# Mutating a minibinder against a PAAR domain-containing protein

The target was a PAAR domain-containing protein from Burkholderiales.

Target sequence: MSDNYTAPIAVLGNRTTHGGKIITATAGLTIDGRNVARVGDKVMCPEHGEVFITDGGAATIEGRRLARHGSTTSCGATIIVDGGGPSL

Starting binder: SPLNLALNLDSKGNPVILVLVPSKKKKGKSTYVAYSIPFSKKGTKKEYKKIAKAIKKIAKKYKKGKPVPFTFDENDPEGREQIEAIEELMKYFQ

All structures and outcomes here were computed rather than measured, with each effect reflecting a model's assessment of the predicted interface.

## Round 1: S11->D and V16->A

The binder mutations S11->D and V16->A ranked worse than the starting design, which remained the incumbent. Loop residue S11 had rested against target G83, and V16, in strand 2, against target L88. The variant could not be placed reliably, so either the added charge or the smaller hydrophobic side chain might have been responsible.

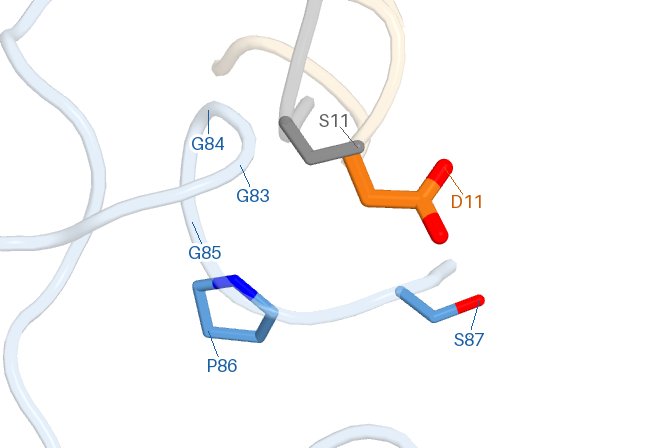
S11->D beside target G83 to S87, with the old side chain gray, the new one orange and target residues blue. Throughout, dashed lines are the polar contacts of just the one model drawn; the description keeps to bonds found in a majority of the models.

## Round 2: K41->Y

Predicted affinity decreased sharply with K41->Y. This binder loop lysine had only grazed target D3. Tyrosine removed a positive charge near that acid, but so faint a contact hardly explains the loss, and no dependable binding geometry emerged.

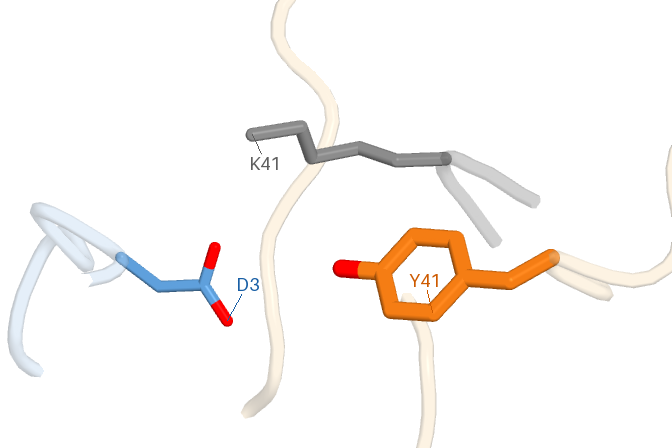
K41->Y near target D3, with the variant overlaid on the earlier pose.

## Round 3: N8->K and E81->H

Together, N8->K and E81->H ranked far worse. N8, in the binder's strand 1, had touched target I9 and L88, while E81, in helix 2, met target N4. A long, charged lysine may suit those hydrophobic neighbors poorly, but the modelled complex was too uncertain to tell.

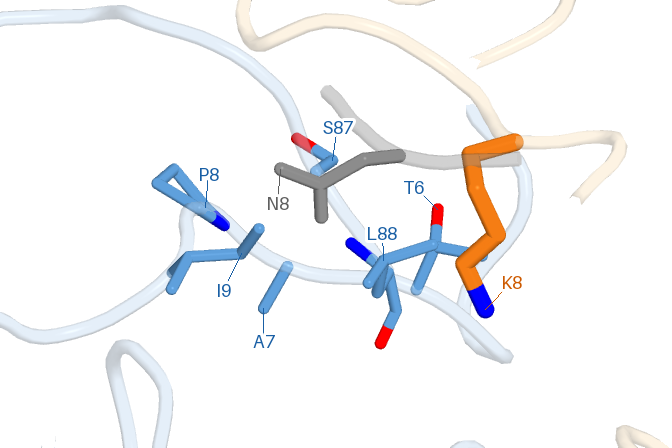
N8->K among target T6 to I9, S87 and L88.

## Round 4: Y32->Q and D76->Y

Y32->Q with D76->Y brought a large decrease in predicted affinity. In strand 3, Y32 had formed backbone hydrogen bonds with target G28 and T30 and leaned on target L29. Loop residue D76 had made a salt bridge to target R65. Losing either the ring or the charge could have hurt, though the variant had no convincing placement to inspect.

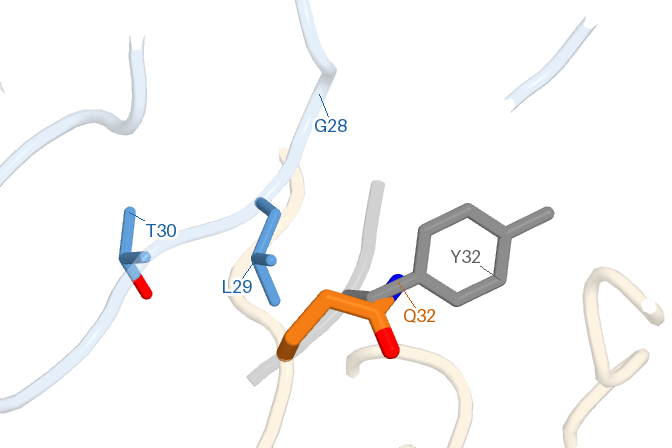
Y32->Q overlaid on the earlier pose beside target G28, L29 and T30.

## Round 5: L18->A and E81->H

The design carrying L18->A and E81->H ranked far worse. L18, in strand 2, had made a hydrophobic contact with target L88 that alanine would struggle to reach, and histidine again replaced the acid beside target N4. The binding mode was unresolved, and neither mutation can be blamed alone.

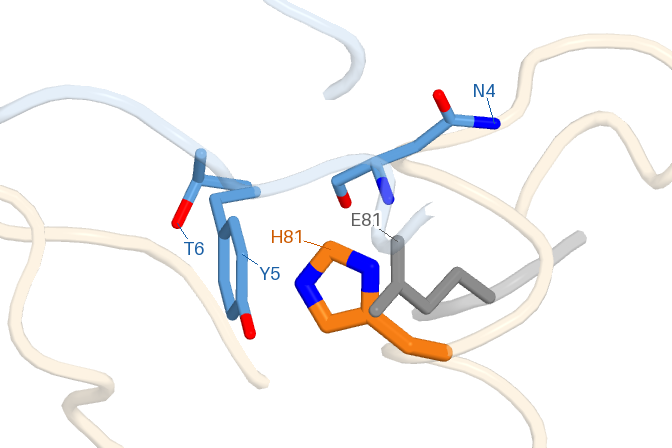
E81->H overlaid on the earlier pose near target N4, Y5 and T6.

## Round 6: P77->T and E78->L

Combining P77->T and E78->L in helix 2 greatly decreased predicted affinity. P77 had no consistent partner, but E78 had lain against target T6 and A58 and formed a salt bridge with target R68. Leucine cannot make that charge pair, a plausible cause, although the variant's position was uncertain.

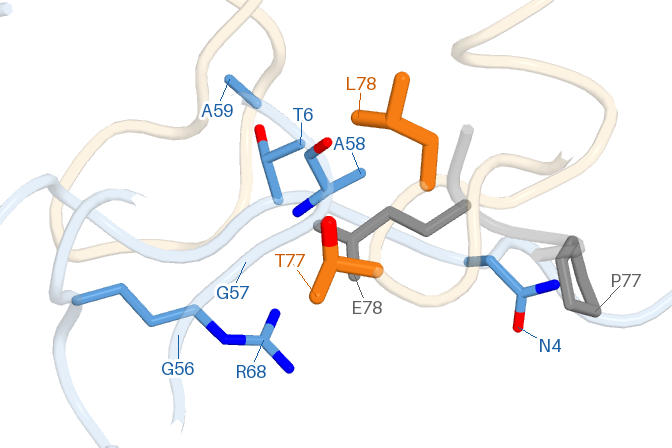
P77->T and E78->L overlaid on the earlier pose near target T6, A58 and R68.

## Round 7: L20->V

L20->V ranked better and became the incumbent. This strand 2 leucine had packed against target L29, which the shorter valine only brushed. A lighter contact does not explain the gain, but valine's preference for strands may have helped the binder's sheet.

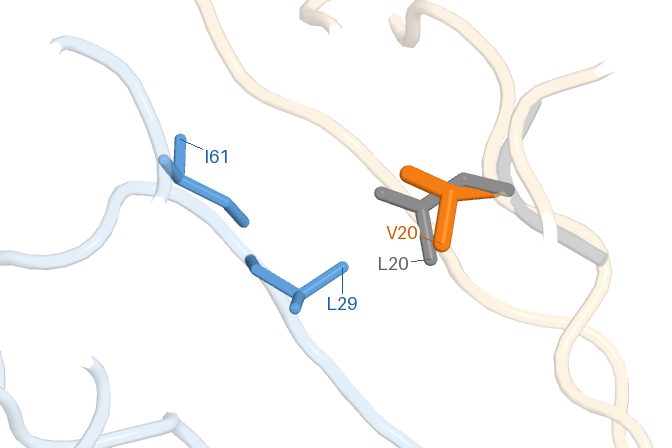
L20->V beside target L29 and I61.

## Round 8: P77->V and E81->D

Predicted affinity decreased with P77->V and E81->D. In the new incumbent, P77 touched target Y5, while E81 nestled against target N4, Y5 and T6, hydrogen bonding to the last two. Neither replacement kept a steady contact. Aspartate retains the charge but is a carbon shorter, so it may have lacked the reach.

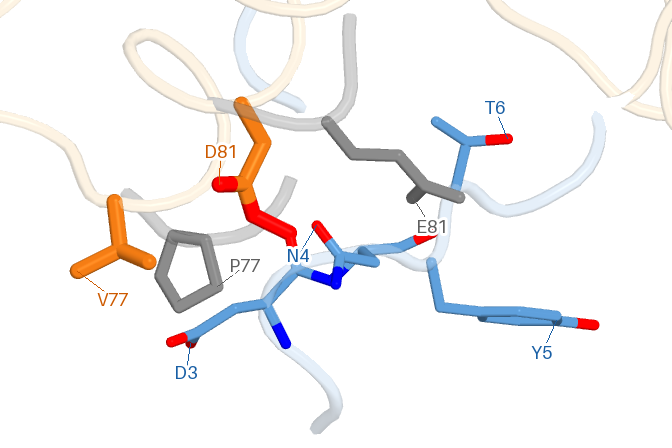
P77->V and E81->D beside target D3 to T6.

## Round 9: L7->H and E78->V

L7->H plus E78->V ranked far worse. L7, in strand 1, had contacted target T6, and E78 had met target Y5, T6 and A58 while pairing with target R68. No trustworthy arrangement was predicted, but valine, like leucine, cannot supply that salt bridge.

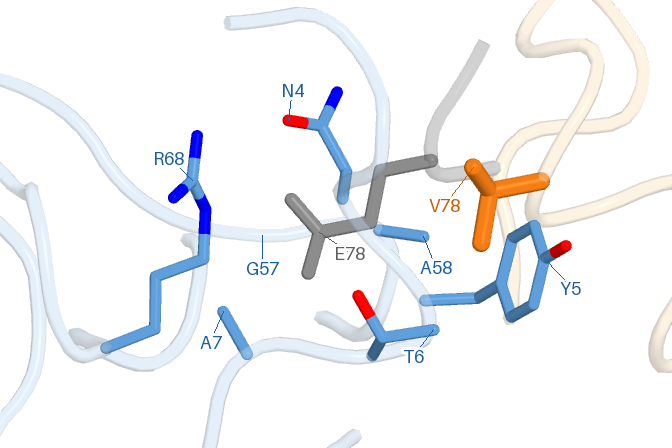
E78->V among target Y5, T6, A58 and R68.

## Round 10: N8->M and E78->W

A steep decrease in predicted affinity followed N8->M and E78->W. The binder shifted, and position 8 traded a hydrogen bond to the backbone of target I9 for packing against target P86 and L88. Tryptophan still touched target Y5 and T6 but lost target A58 and R68. Nonpolar bulk apparently could not replace the polar interactions.

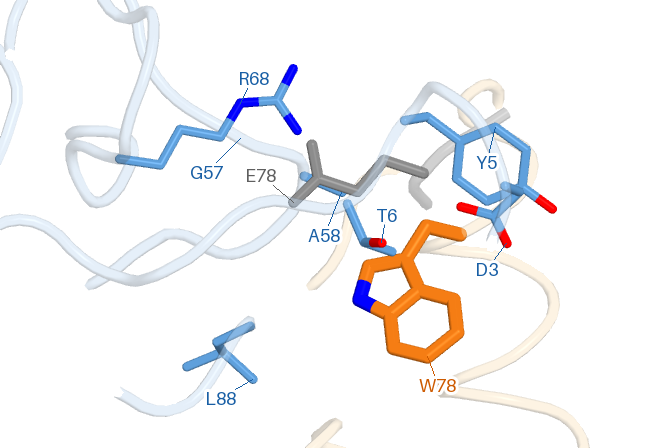
E78->W near target Y5, T6, A58 and R68.

## Round 11: L9->D and E78->D

With L9->D and E78->D, the design ranked worse. In strand 1, D9 preserved leucine's contacts with target T6, A7 and P8 and added a hydrogen bond to that threonine. Binder D78 kept only target Y5, losing the salt bridge to target R68. This suggests that length matters at position 78 as well as charge, though D9 may have carried its own cost.

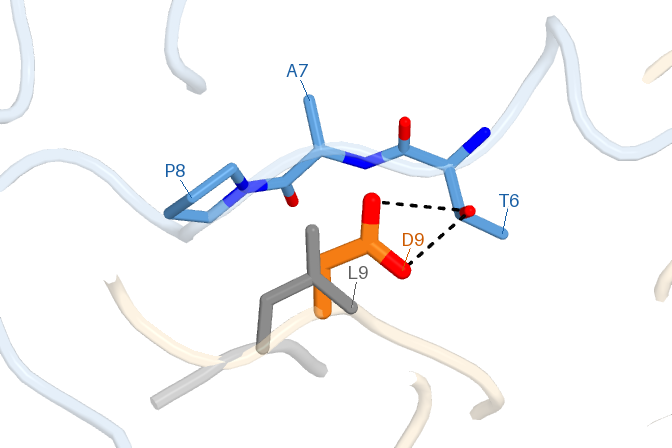
L9->D against target T6, A7 and P8.

## Round 12: N8->S and V33->T

N8->S and V33->T increased predicted affinity, and both joined L20->V in the incumbent. As the binder repositioned, S8 hydrogen bonded to the backbone of target S87 instead of target I9. T33, in strand 3, skimmed target L29 and T30 just as valine had.

Binder L9 left target T6 and P8 and gained a backbone hydrogen bond with target S87. Binder P69 made another with target E62, and binder F70 reached target L88. The small serine may have permitted this extra backbone pairing, but it was not tested alone.

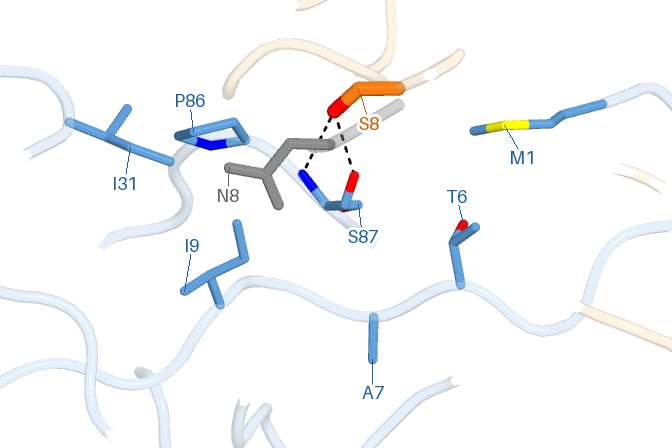
N8->S near target I9, P86 and S87.

## Round 13: L7->A and S8->L

The strand 1 pair L7->A and S8->L ranked far worse. Alanine gave up leucine's contact with target M1 and scarcely reached target Y5, while L8 packed against target I9 instead of bonding to target S87. In the shifted complex, binder L9 also lost its bond to that serine, and binder L18 and F70 left target L88, suggesting a disrupted fit to the target's C-terminal tail.

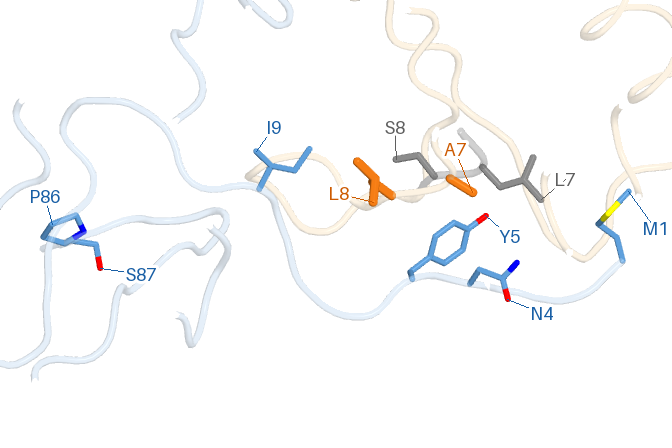
L7->A and S8->L near target M1, Y5, I9 and S87.

## Round 14: D76->V and E78->L

Predicted affinity decreased greatly under D76->V and E78->L. The acids had formed salt bridges with target R65 and R68, respectively. Afterward, V76 touched target A58 and L78 had no lasting partner. New hydrogen bonds elsewhere, to target T26 and D32, seemingly could not offset the missing charge pairs.

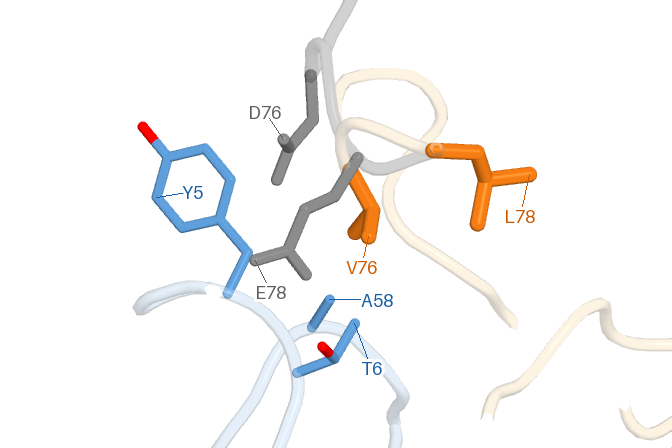
D76->V and E78->L near target Y5, T6 and A58, with the old binder overlaid on the new pose.

## Round 15: Y32->P

Y32->P ranked far worse. Tyrosine had packed against target L29 and I61 while its backbone paired with target G28 and T30. Proline kept only the bonding to target T30, and the binder moved, losing hydrogen bonds to target S87 and E62. Proline lacks both an aromatic ring and a backbone NH, which probably made it a poor fit for this strand.

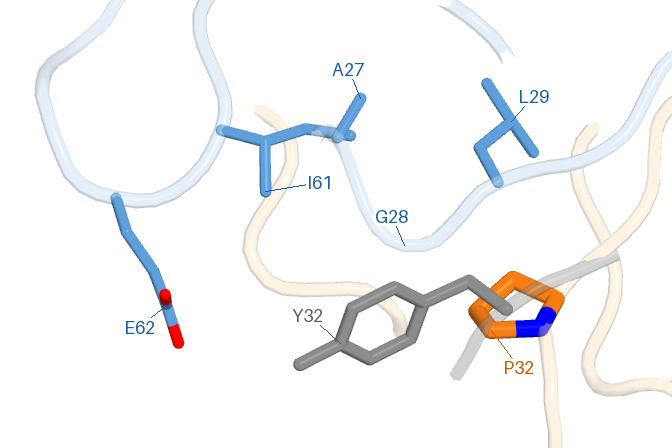
Y32->P beside target G28, L29, I61 and E62.

## Round 16: S8->L

On its own, S8->L produced a large decrease in predicted affinity. Leucine again settled against target I9 in a shifted complex, and binder positions 8 and 9 both lost their bonds to target S87. Binder Y32 also left target L29 and I61. This mutation therefore did not need L7->A to do harm, likely because leucine is bulkier than serine and has no hydroxyl.

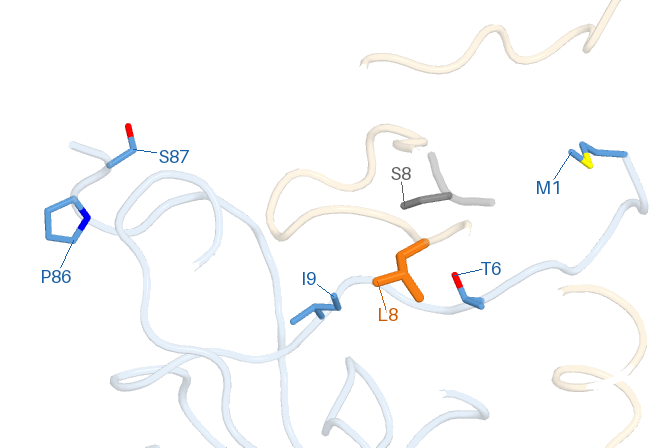
S8->L near target I9, P86 and S87.

## Round 17: I51->A and T71->E

I51->A with T71->E ranked better, and both were kept. Position 51, in helix 1, had no persistent target contact before or after. In strand 4, E71 retained backbone pairing with target T60 but lost threonine's side-chain hydrogen bond to it, and binder A34 lost its backbone bond with target T30. These contacts do not explain the gain, and neither mutation can claim it alone.

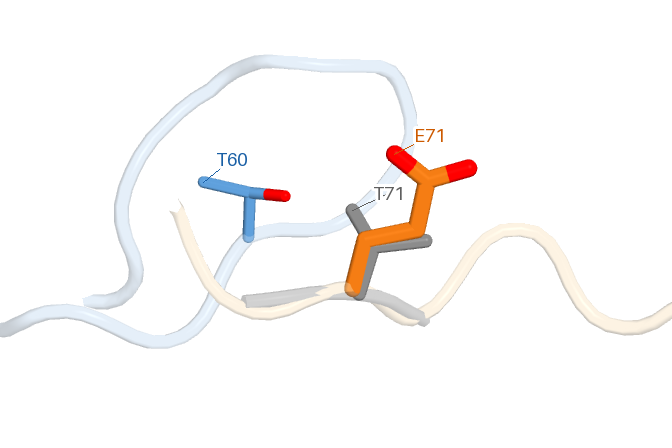
T71->E beside target T60.

## The final design: N8->S, L20->V, V33->T, I51->A and T71->E

The round 17 design was the best overall and ranked far better than the start, with a confidently predicted interface.

Final binder: SPLNLALSLDSKGNPVILVVVPSKKKKGKSTYTAYSIPFSKKGTKKEYKKAAKAIKKIAKKYKKGKPVPFEFDENDPEGREQIEAIEELMKYFQ

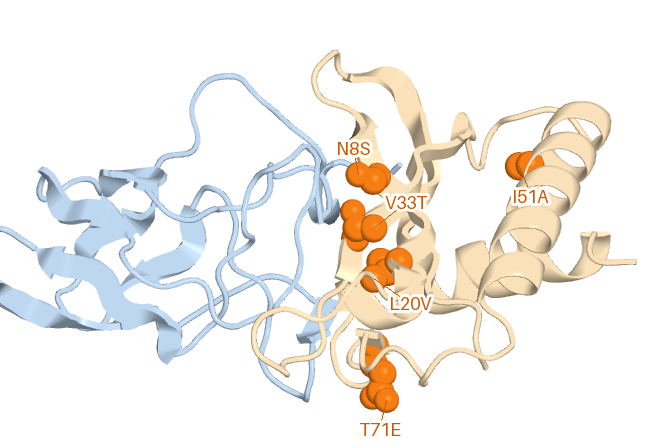
The final complex, with the target pale blue, the binder pale orange and side chains that differ from the start as orange spheres.

## What this target wants from a binder

The predictions favored backbone pairing at several sites: binder L9 with target S87, binder Y32 with target G28 and T30, and binder P69, E71 and D73 with target E62, T60 and A58. Hydrophobic side chains packed alongside, with binder L18 on target L88, binder Y32 on target L29 and I61, and binder F70 and F72 around target A59.

They also favored a small polar side chain at binder position 8 and valine over leucine at 20. Acids faced the target's arginines, binder D73 and D76 at target R65 and binder E78 at target R68. Glutamate kept contacts at binder positions 78 and 81 that aspartate lost, although those sites were only ever mutated alongside others.

The clearest things to avoid in the binder, each predicted to be costly alone, were leucine at 8, proline at 32 and tyrosine at 41. Paired mutations also argued, less directly, against removing or shortening the interface acids and against trimming the hydrophobic residues near target L88.